Stepwise mutation of a nanobody against a DUF5004 protein

The target is a DUF5004 domain-containing protein from a Saprospiraceae bacterium, and the sequence used may be just one domain of it.

Target sequence: MLLSCEDDISIPDGALQEQIVDLQGSWKVQQVILNGQDVTPLFDFGDIKLTLQMDQGPSDFQIETGDAPFPILTSGTWKYDDPVYPQSISFLSAQNERSVLLAEAPISGNTTFKISFSLGCEDNTYTYIFEKE

Starting nanobody: QVQLVESGGGLVQAGGSLRLSCAASGFTFSRNVMRWYRQAPGKEREWVAAISLRRGRIYYADSVKGRFTISRDNAKNTVYLQMNSLKPEDTAVYYCNVAIKGGPLDFYEYWGQGTQVTVSA

Co-folded model of the target and the binder:
């Protein structure tokens, strides 16, 4: 029953071996897909604005949702699961942590990114597509 | 309780116009996106148009763009669909619809009874 994670590789000072994915910016929802169906017209999803800040890595986020559904309602801090090859983002606000999947591998400099999550007992899968302002 | 009541349907010749109304009650009308759908015989219900008060957002299906106009009157809790240049393929039952949040990510759709629009050649 040995689980071994032996990636103890030190990065020398001044060497840029791996770069943290940079999602800094203001992002607005352009499209929402629920179980493969475009549900963007159901709510004013364009009122959702996610501001992601970077300070030598993920730092603060702000969220505005208006009356549109979104799993994170309160601003706080955010982090990747893996800052070089992220598969998910966690949002931490007050006492809560909420994680969402990155539906596509994000690339620094891209003008879009997508998050995905499932909710409830009915396995409803949501995909929110953000576009940089 | 949420209620949506459509009216204004009827028989019209191709090229004609009709104006549909949907009277709404049981929710905060001015804060919700209102939508029209239609269902032709033997076909699935399809989305037609949507209107939100916030930022004046208005959306149309491609098949009706330029011919139909959605509007709302928040004082009367009523949404309208002005249908111009009607074609026989616009023949359908037209439904008013709203989606209302129940919880943070839960929502429920409500539908009216529908109003029949028939466009003769």
């Amino acid at each position: 029953m040995l689980l071994s994670c032996e990636d103890d590789i030190s990065i020398p000072d001044g060497a840029l071996q791996e770069q943290i994915v940079d999602l800094q910016g203001s992002w607005k929802v352009q499209q929402v897909i629920l179980n493969g169906q475009d549900v963007t017209p159901l709510f004013d999803f364009g009122d959702i604005k996610l501001t992601l800040q970077m300070d030598q890595g993920p730092s603060d986020f702000q969220i505005e949702t208006g009356d549109a559904p979104f799993p994170i309602l309160t601003s706080g801090t955010w982090k990747y699961d893996d800052p070089v090859y992220p598969q998910s983002i966690s949002f931490l606000s007050a006492q809560n942590e909420r994680s969402v999947l990155l539906a596509e591998a994000p690339i620094s400099g891209n003008t879009t990114f997508k998050i995905s999550f499932s909710l409830g007992c009915e396995d409803n899968t949501y995909t929110y597509i953000f576009e940089k302002e | 309780q949420v209620q949506l009541v459509e009216s204004g349907g009827g028989l019209v010749q191709a090229g004609g116009s009709l104006r549909l109304s949907c009277a709404a009650s049981g929710f905060t009308f001015s804060r919700n996106v209102m939508r029209w759908y239609r269902q032709a015989p033997g076909k699935e219900r399809e989305w037609v148009a949507a209107i939100s008060l916030r930022r004046g957002r208005i959306y149309y299906a491609d098949s009706v763009k330029g011919r139909f106009t959605i509007s709302r009157d928040n004082a009367k809790n009523t949404v309208y669909l002005q249908m111009n240049s009607l074609k026989p393929e616009d023949t359908a039952v037209y439904y008013c619809n709203v989606a209302i949040k129940g919880g943070p990510l839960d929502f429920y759709e409500y539908w009216g009874q529908g109003t029949q629009v028939t466009v003769s050649a």

The site on the target takes in the helical and loop residues from Thr40 to Asp47, a loop from Thr65 to Leu73, and strand residues Phe117, Leu119, Tyr126 and Tyr128. Numbering is sequential along each chain and follows no antibody scheme. Nothing here comes from experiment: structures and binding effects alike are computational predictions. Each step mutates the template, the best design so far, and is compared with it.

Step 1, V33Y in CDR1, is predicted to be damaging. A small branched side chain becomes a bulky phenol, but neither this variant nor the starting nanobody can be placed reliably on the target, so contacts offer no explanation.

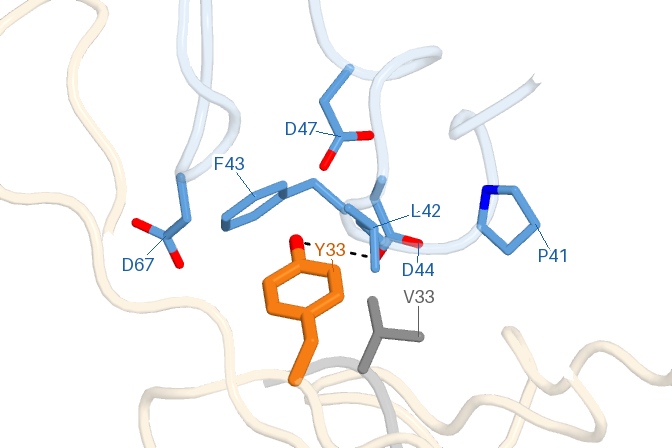
V33Y near target Pro41, Leu42, Phe43 and Asp44, with the old side chain gray, the new one orange and target residues blue. The close-ups each come from a single predicted structure, whose polar contacts are dashed; only those that persist from model to model count as bonds in the text.

Step 2, S52P+R55Y in CDR2, gives a predicted loss. Proline removes a hydroxyl and restricts the backbone, while tyrosine replaces a positive charge with a ring. The pose stays uncertain, and the two effects cannot be separated.

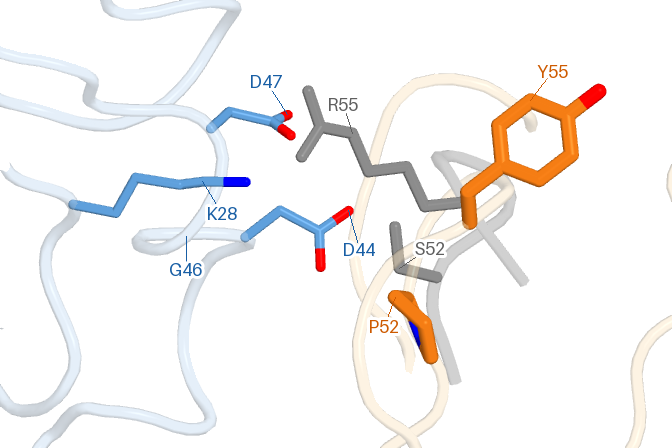
S52P+R55Y with target Lys28, Asp44, Gly46 and Asp47.

Step 3, R54L+R57L in CDR2, is predicted to be damaging. Both arginines give way to hydrophobic side chains. Positive charge may be useful against this acidic target, though there is no trustworthy pose in which to check that.

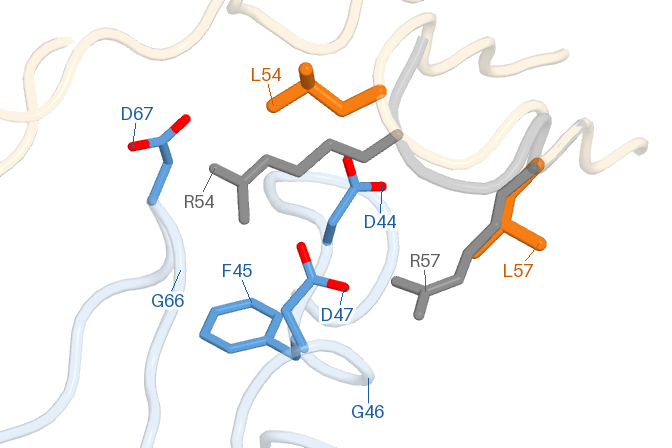
R54L+R57L with target Asp44, Asp47 and Asp67.

Step 4, L105M in CDR3, brings a predicted gain and becomes the template. The nanobody now has a well-defined pose, with Met105 nestled against target Pro69, Phe70, Pro71, Phe117, Leu119 and Tyr126. Longer and more flexible than leucine, methionine plausibly fits this hydrophobic pocket better, although leucine's own contacts are unknown.

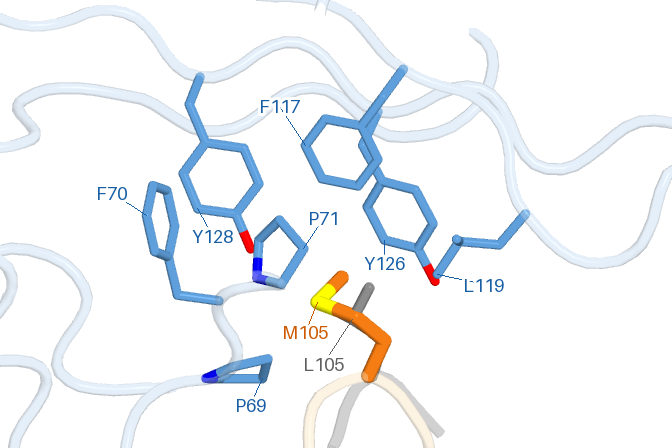
L105M among target Pro69, Phe70, Pro71, Phe117, Leu119 and Tyr126.

Step 5, V33W+E109F, produces a large predicted loss. In the template, CDR1 Val33 rests on target Phe43, while CDR3 Glu109 only grazes target Leu42. With both aromatics in place, the pose becomes uncertain. Crowding at binder position 33 would agree with the earlier tyrosine result, but E109F may contribute.

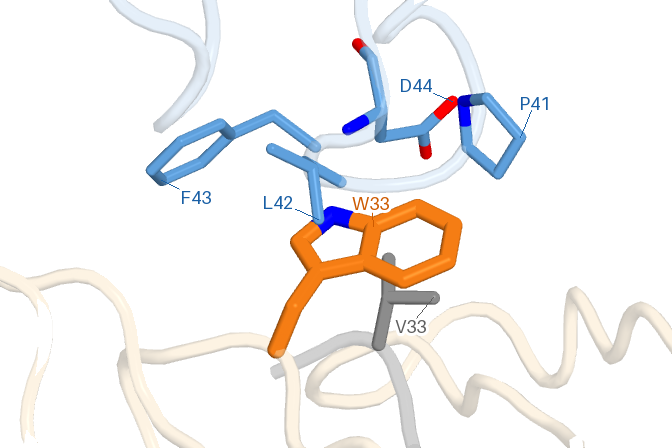
V33W with target Pro41, Leu42, Phe43 and Asp44.

Step 6, R31E+S52D, is predicted to be severely damaging. CDR1 Arg31 forms a salt bridge with target Asp67 in the template, and CDR2 Ser52 hydrogen-bonds to target Asp44. Each mutation would set a carboxylate opposite another, so repulsion is a likely reason that no dependable pose remains.

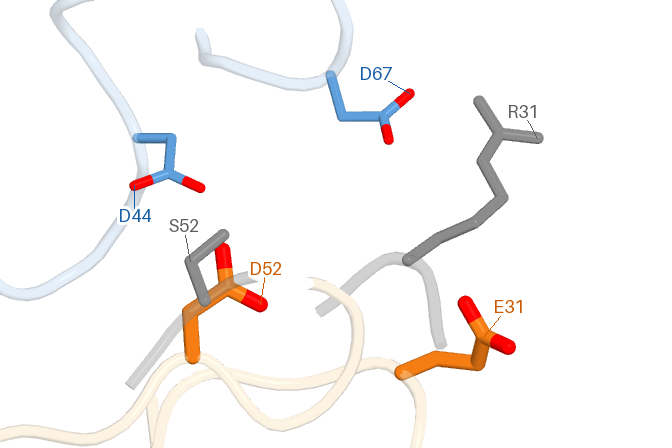
R31E+S52D with target Asp44 and Asp67.

Step 7, M105N in CDR3, is a predicted loss. A short polar amide replaces the methionine in the target's pocket, and the pose is no longer clear. Taken with step 4, this suggests that the position needs both hydrophobicity and the reach or shape of methionine.

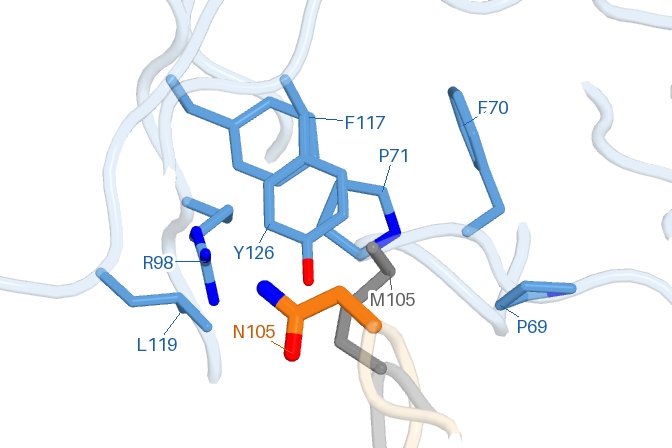
M105N with target Pro69, Phe70, Pro71, Phe117, Leu119 and Tyr126.

Step 8, K101S in CDR3, is predicted to be damaging. The lysine lies against target Phe43 and Pro69 and hydrogen-bonds to the backbone of target Ala68. Serine is probably too short to do both jobs, and the variant cannot be positioned with confidence.

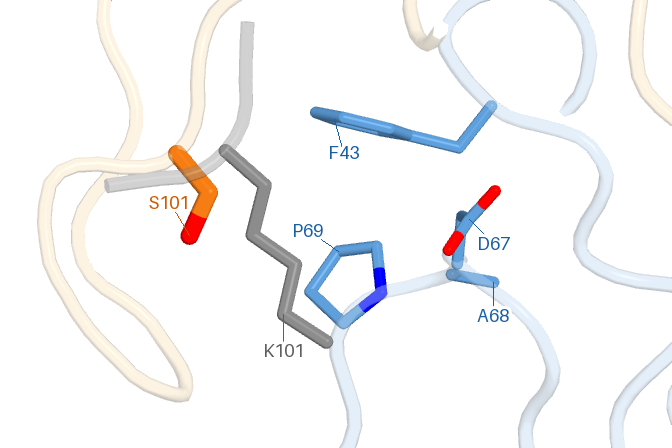
K101S with target Phe43, Asp67, Ala68 and Pro69.

Step 9, R57H in CDR2, is predicted to be tolerated, leaving the template unchanged. The arginine forms salt bridges with target Asp44 and Asp47 and touches Gly46, but also sits near the target's positive Lys28. Histidine keeps no consistent contact, while binder Arg55 settles against target Asp44. That packing and the relief of repulsion may offset the lost bridges.

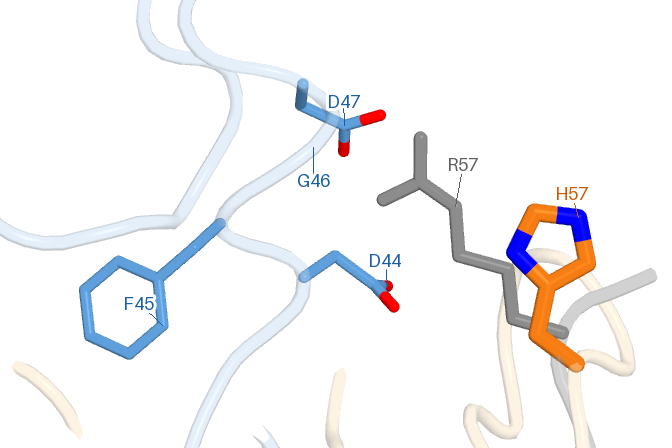
R57H with target Asp44, Phe45, Gly46 and Asp47.

Step 10, R54N+K101S, gives a large predicted loss. It removes the CDR2 arginine that pairs with target Asp47 and Asp67, along with the CDR3 lysine that reaches target Ala68, and no reliable pose survives. The drop exceeds that of K101S alone, suggesting that binder Arg54 matters, at least once the lysine is gone.

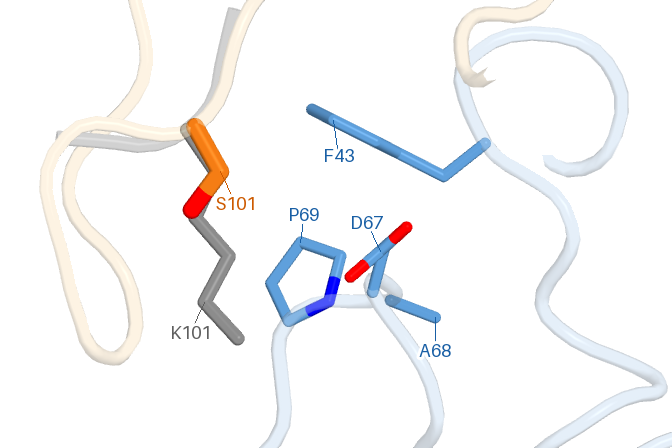
The K101S part of the pair, with target Phe43, Asp67, Ala68 and Pro69.

Step 11, R55Q in CDR2, is predicted to be neutral and is not kept. The arginine bridges to target Asp47 but lies close to target Lys28, so attraction and repulsion may roughly cancel. Glutamine finds no steady partner, and binder Arg54 loses its bridge to target Asp67 at no evident net cost.

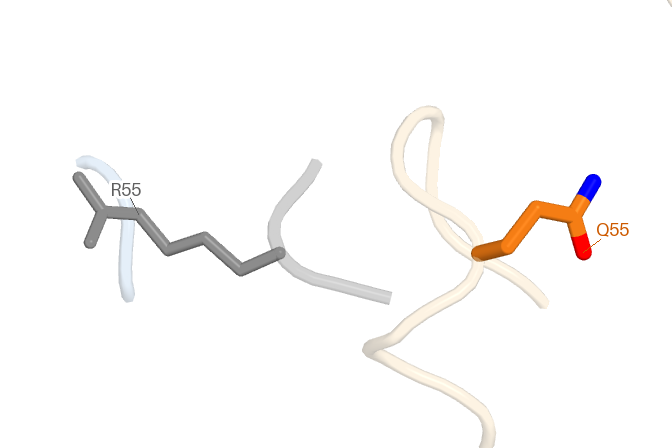
R55Q, with the old binder superimposed on the new pose and no target residue close enough to draw.

Step 12, P104A in CDR3, is predicted to be advantageous and is carried forward. Both residues touch target Leu73 and make a main-chain hydrogen bond with the backbone of target Phe70. New packing appears elsewhere: binder Arg55, Tyr59 and Lys101 meet target Asp44, Pro41 and Asp67, respectively. Removing the proline ring may let the loop, and with it the nanobody, seat more comfortably.

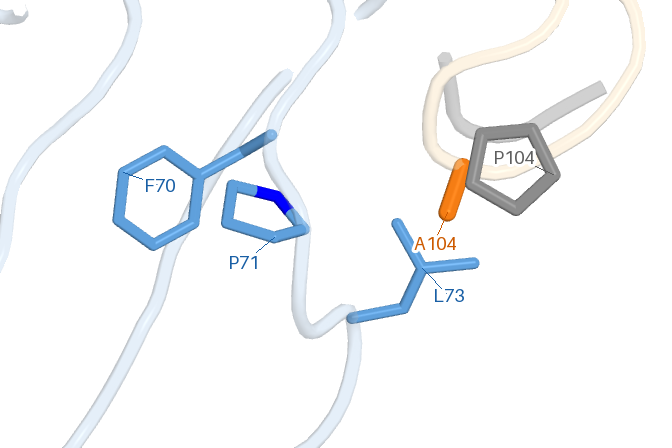
P104A with target Phe70, Pro71 and Leu73.

Step 13, A50P in CDR2, leads to a predicted loss. Alanine sits against target Pro41, which the new proline scarcely reaches. Binder Tyr59 also leaves that residue, binder Arg54 takes over from Arg57 in bridging to target Asp47, and binder Arg55 approaches target Lys28. Proline probably distorts the base of CDR2.

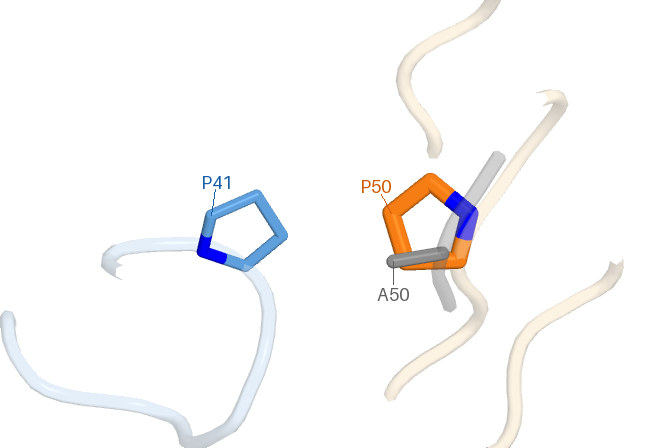
A50P beside target Pro41.

Step 14, K101R in CDR3, is a predicted gain and joins the template. Arginine retains lysine's contacts with target Asp67, Ala68 and Pro69, adds packing against Phe43 and Leu73, and hydrogen-bonds to target Thr65 and the Gly66 backbone. Its broad guanidinium group seems well suited to this loop's oxygen atoms. Binder Ala104 and Phe107 also gain contact with target Pro71 and Pro69, respectively, while binder Arg55 comes off target Asp44.

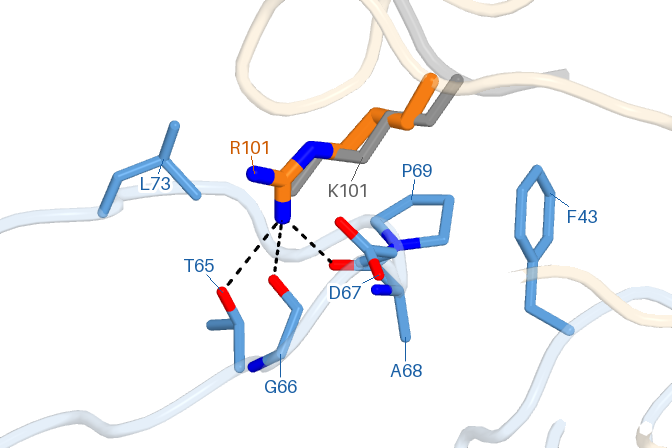
K101R with target Phe43, Thr65 through Pro69, and Leu73.

Step 15, Y59F in CDR2, is predicted to be tolerated but is not adopted. Either ring leans on target Pro41, so the hydroxyl looks dispensable. Nearby contacts reshuffle: binder Val33 and framework Trp47 meet target Leu42 as binder Ala99 leaves it. Val33 also loses target Asp44, and binder Arg35 loses its hydrogen bond to the Pro41 backbone.

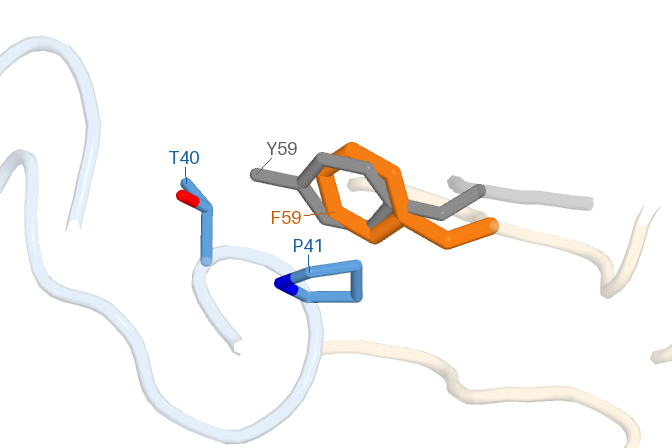
Y59F with target Thr40 and Pro41.

Step 16, I100V in CDR3, is predicted to be damaging. Isoleucine only brushes target Phe43 and valine has no persistent contact, so direct packing explains little. However, binder Val33, Arg35 and Arg101 lose contacts with target Asp44, the Pro41 backbone and Leu73, respectively. The larger isoleucine may help hold CDR3 in shape.

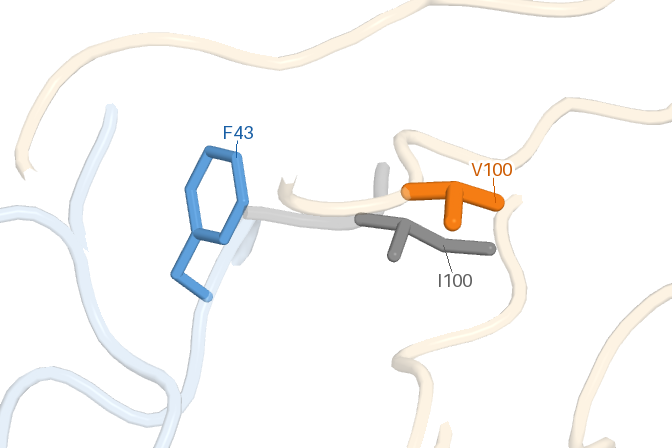
I100V near target Phe43.

Step 17, Y59E+F107Y, gives a predicted gain, and both mutations are kept. In CDR2, Glu59 rests on target Pro41 as tyrosine does. In CDR3, Tyr107 retains phenylalanine's packing on target Phe43 and Pro69, gives up Leu42, and adds a hydrogen bond to the target's Asp67 backbone. Binder Trp47 meets target Leu42, and binder Arg57 gains packing and a backbone hydrogen bond at target Pro41. In exchange, binder Arg31 loses its salt bridge to target Asp67, and binder Val33 and Arg35 lose their contacts with target Asp44 and Pro41. The new hydroxyl is a plausible contributor, but neither mutation is tested alone.

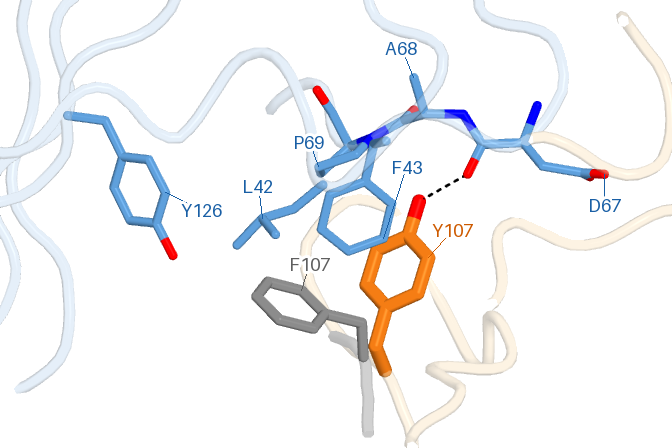
F107Y with target Leu42, Phe43, Asp67, Ala68, Pro69 and Tyr126.

The best design overall is Y59E+K101R+P104A+L105M+F107Y, a large predicted gain over the start, with a confidently modelled interface.

Final sequence: QVQLVESGGGLVQAGGSLRLSCAASGFTFSRNVMRWYRQAPGKEREWVAAISLRRGRIEYADSVKGRFTISRDNAKNTVYLQMNSLKPEDTAVYYCNVAIRGGAMDYYEYWGQGTQVTVSA

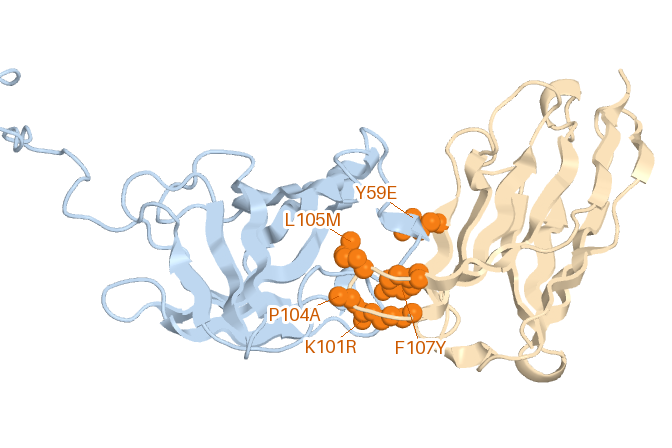
The whole final complex, with the target pale blue, the binder pale orange and side chains that differ from the start as orange spheres.

The predictions favor a binder whose CDR3 grips the target loop from Thr65 to Leu73. Binder position 105 wants a long, flexible hydrophobic side chain, with methionine preferred to leucine or asparagine in the pocket between that loop and the strands. Position 101 wants a long hydrogen-bond donor, arginine over lysine over serine. Alanine is favored over proline at 104, where the backbones pair, and isoleucine over valine at 100. Tyr107 offers both a ring and a hydrogen bond, though its benefit is seen only together with Glu59.

Alongside this, binder Val33, Arg35, Trp47 and Ala99 cover the hydrophobic stretch from target Pro41 to Phe43, while Ser52 and the CDR2 arginines face target Asp44 and Asp47. Binder positions 55, 57 and 59 each tolerate some change. The predictions argue against bulky aromatics at binder position 33 and proline at 50. On the weaker evidence of paired mutations, they also argue against removing Arg54 or placing acidic side chains at 31 and 52, opposite the target's aspartates.